Substitutions in a minibinder against a Phycisphaerae DUF503 domain-containing protein

Target sequence: MLIGILQFDIHIHDSRSLKDKRRVILALKDRLHREHQAAVAEIAHQDTLNLARLGLAIVGSDGKHVGQTLDRLVEKIRTTVAGEAELGEVTRKVAHIESMRNVSESKDDADTATLADEMAARARELLGD

Starting minibinder sequence: SRIKDLIERTADLIEEAEEGGKEGAEEGAEGAEEAEEEFEELKEEGENSIYLIIAEALIQTLKNLIRRLLQ

The site on the DUF503 protein was a largely nonpolar sheet surface, including I3, I5, A39, A41, A57 and V59, bordered by M1, Q37 and a helix bearing I97, M100 and R101. The 71-residue binder laid its third helix across the sheet, while its first helix met target M1, I97 and R101. All structures and binding outcomes here were computed predictions, and none was measured experimentally.

The first candidate changed E to Q at position 8, in the binder's first helix, and predicted binding was unchanged. E8 had rested against target R101. Glutamine kept that contact and added a hydrogen bond, while binder I7 lost contact with target I97. The new polar interaction brought no evident net gain, and the starting design remained the current lead.

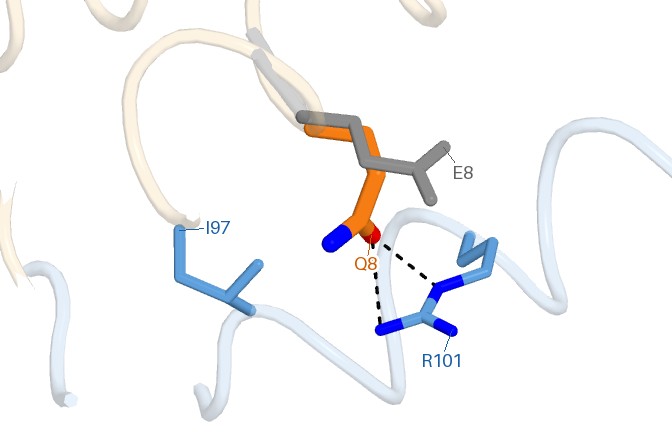
E to Q at position 8 near target I97 and R101, with the old side chain in gray, the new one in orange and target residues in blue. Each close-up shows one of several predicted models, with close polar atoms joined by dashes; only those that persist from model to model count as bonds in the text.

I to Y at position 54, in the third helix, was predicted to be deleterious. Isoleucine had nestled against target I3 and M100, whereas the tyrosine variant could not be placed reliably. A large ring with a polar tip may have fitted this nonpolar patch poorly.

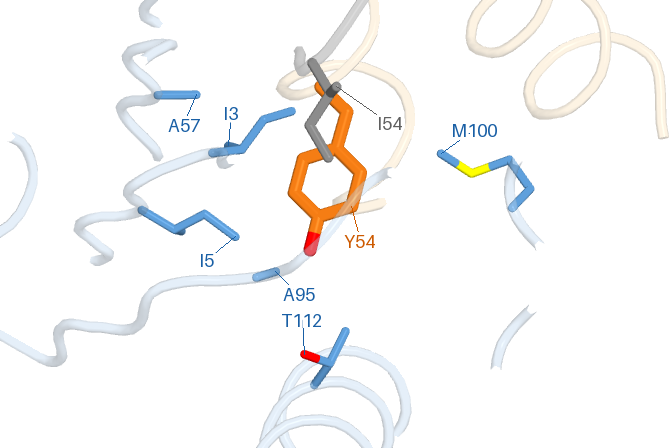
I to Y at position 54, with target I3, I5, A57 and M100.

Changing A to W at position 57, also in the third helix, reduced predicted binding. The binder's alanine had sat directly against the target's own A57. No dependable bound arrangement emerged with tryptophan, suggesting that the helix lay too close to the sheet to admit an indole ring.

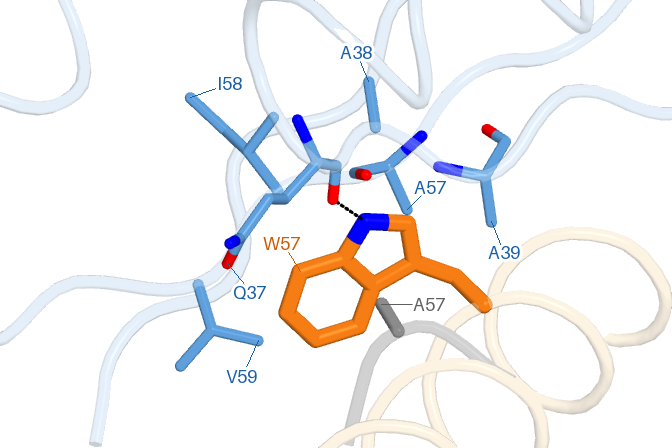
A to W at position 57, with target A39, A57 and V59.

Next door, E to W at position 56 also reduced predicted binding. Glutamate had leaned on target A39. The variant's placement was uncertain, so its contacts could not show whether the added bulk or the lost charge mattered.

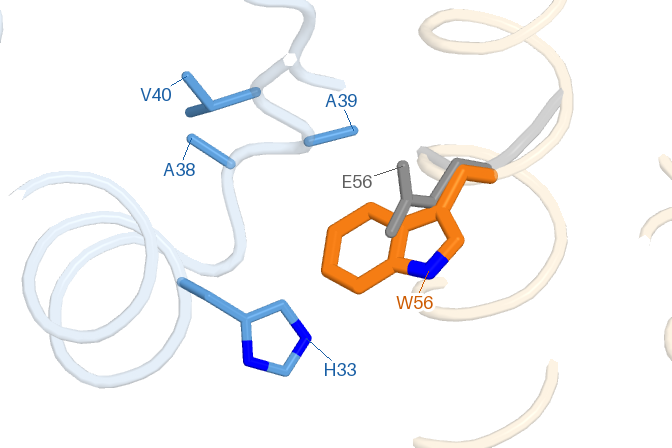
E to W at position 56, laid onto the earlier design's pose, with target H33, A39 and V40.

A to E at position 11, in the first helix, was predicted to be deleterious. Alanine had touched target M1, and the variant gave no trustworthy pose. A longer, charged side chain was probably hard to accommodate against the nonpolar methionine.

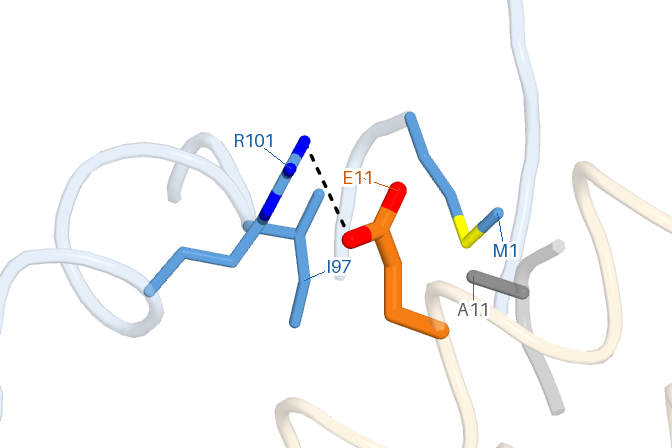
A to E at position 11, with target M1, I97 and R101.

With N to Y at position 64, late in the third helix, predicted binding fell. Asparagine had formed a hydrogen bond to target Q37. The tyrosine variant had no well-defined placement, but losing a compact amide partner for that glutamine was a plausible cost.

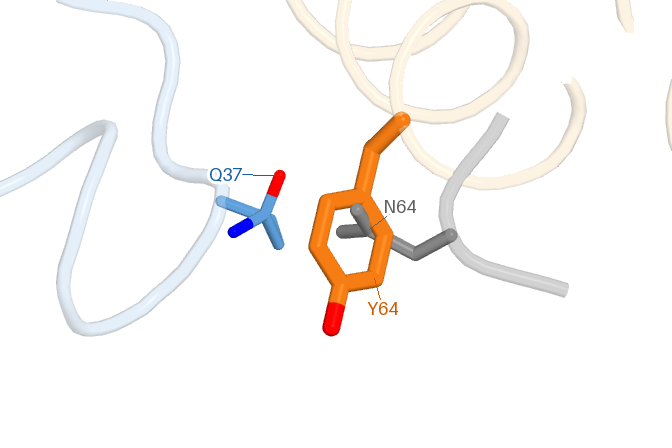
N to Y at position 64, with target Q37.

A to L at position 57, in the third helix, reduced predicted binding. As with tryptophan, the close approach to target A57 gave way to an unreliable pose. Since both an aliphatic and an aromatic replacement fared poorly, size seemed the likely constraint. The starting design was still the current lead.

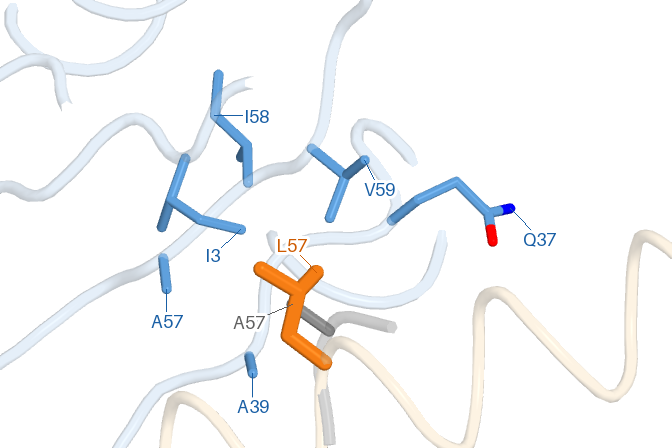
A to L at position 57, with target I3, A39, A57 and V59.

Q to M at position 60, in the third helix, greatly improved predicted binding. Glutamine had only grazed target H33, whereas methionine settled against H33, Q37 and A39. Its flexible, nonpolar chain probably fitted this edge of the sheet without the cost of stripping water from an amide. Elsewhere, binder S49 gained contact with target I43, and binder I50 lost contact with target I5. This candidate became the current lead.

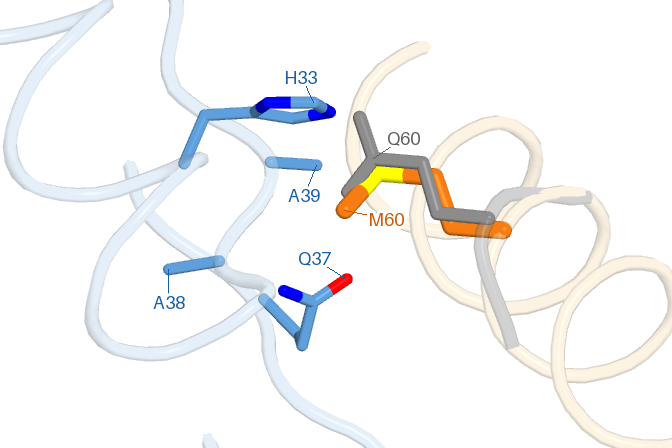
Q to M at position 60, with target H33, Q37, A38 and A39.

On that background, I to F at position 50, near the start of the third helix, was predicted to be neutral. Isoleucine had just brushed target I43, while phenylalanine lay against I5, Q7 and I43. There appeared to be room for a larger hydrophobic group but little reward for it, and I50 was retained.

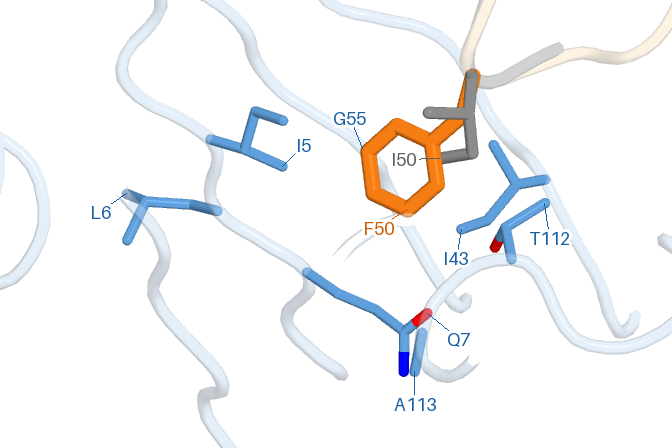
I to F at position 50, with target I5, Q7 and I43.

E to W at position 8, in the first helix, reduced predicted binding. Tryptophan kept the contact with target R101 and extended to M100, but binder S49 came away from target I43. The bulky ring may have shifted how the binder sat, although the contacts did not establish a cause.

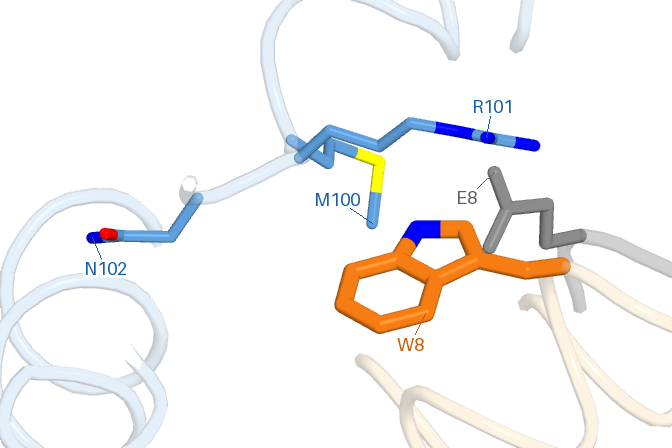
E to W at position 8, with target M100, R101 and N102.

I to K at position 50, in the third helix, was predicted to be strongly deleterious. Isoleucine's light contact with target I43 disappeared, and lysine found no consistent partner. Given that phenylalanine had been tolerated, the likely problem was a charge introduced beside a nonpolar surface.

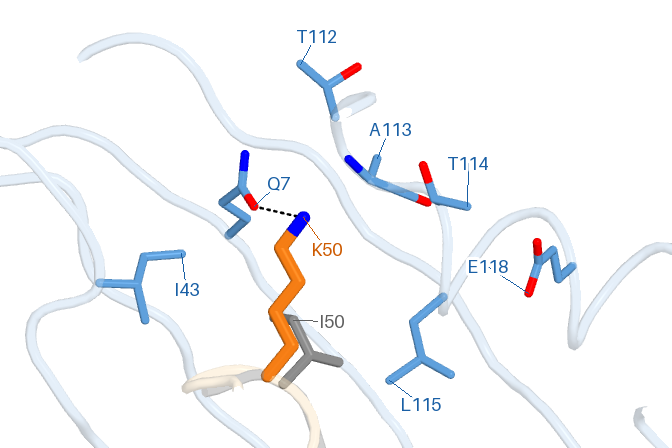
I to K at position 50, with target Q7, I43, L115 and E118.

Substituting L to I at position 58, midway along the third helix, sharply reduced predicted binding. Leucine had spanned target I3 and V59; isoleucine kept I3 but met I97 in place of V59. Moving the branch closer to the backbone may have spoiled the fit to the sheet, even though size and hydrophobicity were conserved.

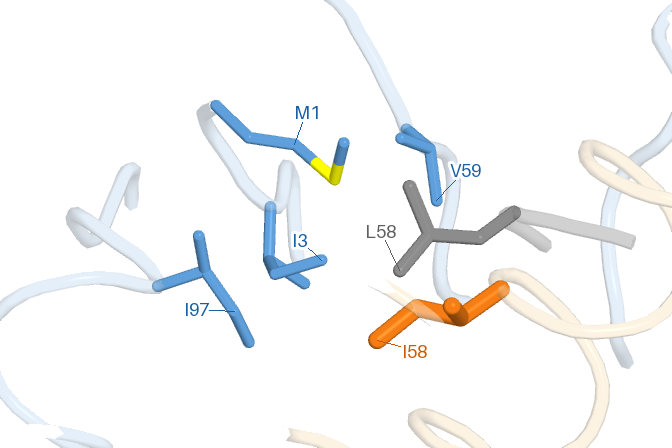
L to I at position 58, with target I3, V59 and I97.

E to F at position 8, in the first helix, was predicted to be beneficial. Where glutamate had met only target R101, phenylalanine covered I97, M100 and R101. The ring probably suited the nonpolar surface formed by these side chains, including the arginine's hydrocarbon stem. Tryptophan had not engaged I97, suggesting that ring shape mattered more than area. This candidate, carrying F8 and M60, became the current lead.

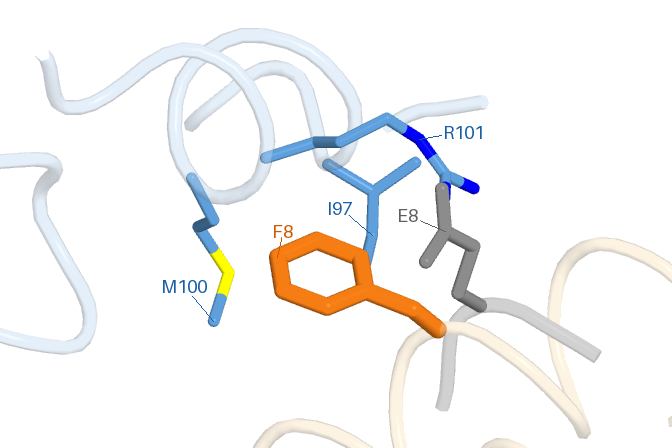
E to F at position 8, with target I97, M100 and R101.

After a change of I to F at position 54, in the third helix, predicted binding dropped steeply. In the current lead, isoleucine rested on target I3 and I5. Phenylalanine kept both and also reached target A57, M100 and M119, but binder L58 lost its contact with target I3. Together with the tyrosine result, this suggested that a ring here crowded the neighbouring packing.

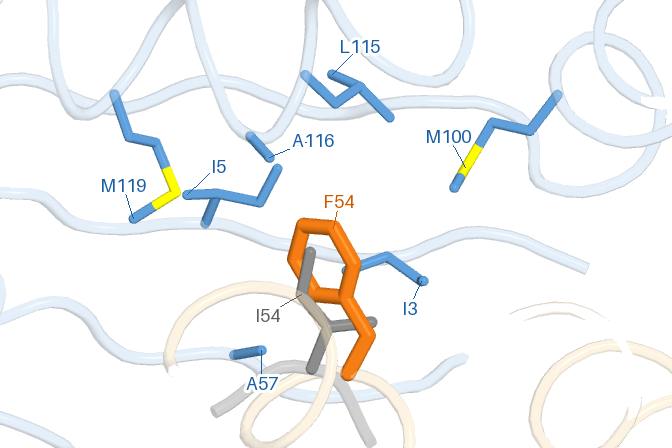
I to F at position 54, with target I3, I5, A57, M100 and M119.

N to V at position 48, in the loop before the third helix, left predicted binding unchanged. Asparagine had no persistent partner, while valine met target I43. Binder Y51 moved from target A116 to M100, and binder E15 no longer lay near the similarly charged target E98. These shifts brought no apparent net benefit, so N48 stayed.

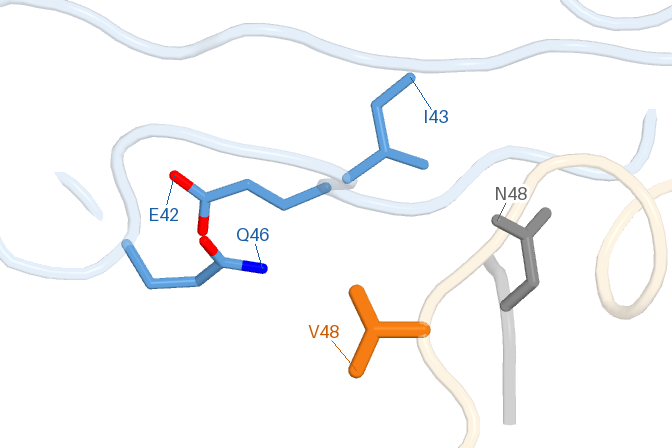
N to V at position 48, with the old binder laid onto the new pose beside target E42, I43 and Q46.

D to Q at position 12, in the first helix, was predicted to be neutral. Aspartate had formed a salt bridge with target R101 while lying near the negative E98, and glutamine engaged neither. Binder E15 also moved clear of target E98, and binder Y51 gained contact with target M100. Lost attraction and relieved repulsion may have roughly cancelled. The substitution was not carried forward.

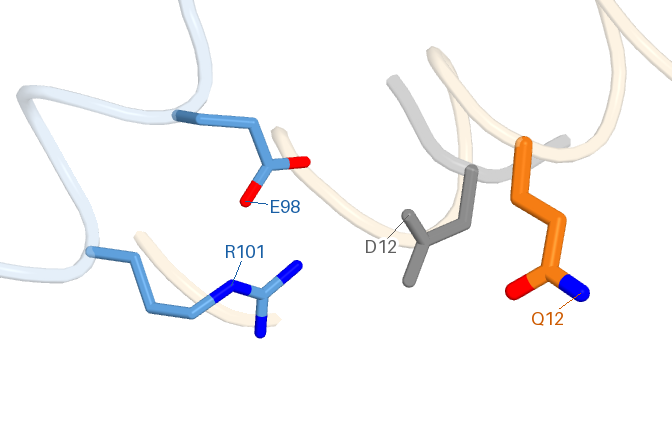
D to Q at position 12, with target E98 and R101.

S to P at position 49, at the start of the third helix, improved predicted binding. Serine had only skimmed target I43 in the current lead. Proline sat against it, and binder I53 gained contact with target V40. Proline is often tolerated in a helix's first turn, where its ring may have supplied nonpolar surface while steadying the backbone. This candidate became the current lead.

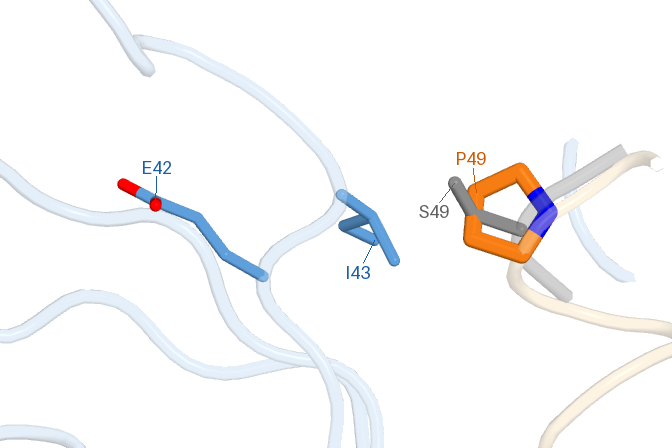
S to P at position 49, with target E42 and I43.

I to L at position 54, in the third helix, was predicted to be deleterious. Both side chains lay against target I3 and I5, so the contacts did not explain the difference. With tyrosine and phenylalanine also disfavored, the position appeared to prefer isoleucine's particular shape, and I54 was kept.

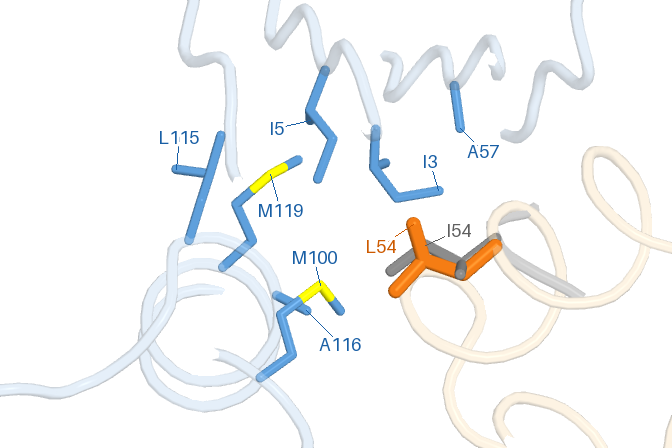
I to L at position 54, with target I3, I5, A57 and M100.

The best design in the series combined E to F at position 8, S to P at position 49 and Q to M at position 60. Its predicted binding was greatly improved over the start, and its interface was modelled with confidence.

Final minibinder sequence: SRIKDLIFRTADLIEEAEEGGKEGAEEGAEGAEEAEEEFEELKEEGENPIYLIIAEALIMTLKNLIRRLLQ

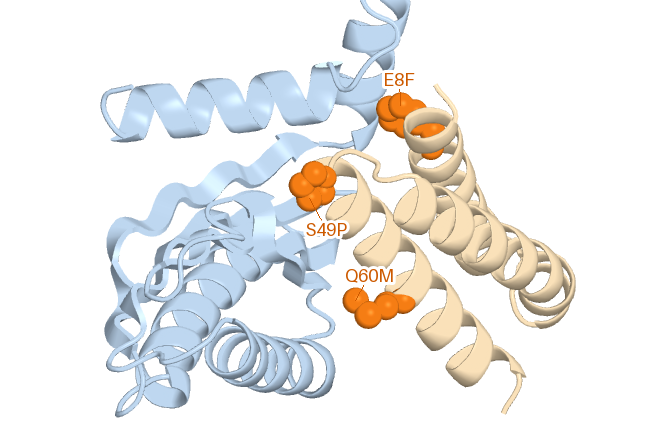
The whole final complex, with the target in pale blue, the binder in pale orange and the side chains that differ from the start as orange spheres.

Overall, the predictions favored a closely fitted, mostly nonpolar helix across the target's sheet. Its centre called for isoleucine at binder position 54 against target I3 and I5, alanine at 57 against target A57, and leucine at 58 against target I3, V59 and I97. Binder I53 and T61 also lay on the sheet but were not varied. Around that centre, predicted binding benefited most from methionine at 60 beside target H33, Q37, A38 and A39, and also from phenylalanine at 8 on target I97, M100 and R101 and proline at 49 on target I43. Binder position 50 accepted either isoleucine or phenylalanine. Binder A11, E56 and the hydrogen-bonding N64 were each preferred to the single alternative tried.

The predictions argued against larger side chains at binder position 57, aromatic rings at 54 or 64, tryptophan at 8 or 56, glutamate at 11 and lysine at 50. Even exchanging leucine and isoleucine at 54 or 58 reduced predicted binding. They favored preserving the exact shapes at the centre and adding well-fitted nonpolar side chains at the edges, where extra contact alone did not guarantee a gain.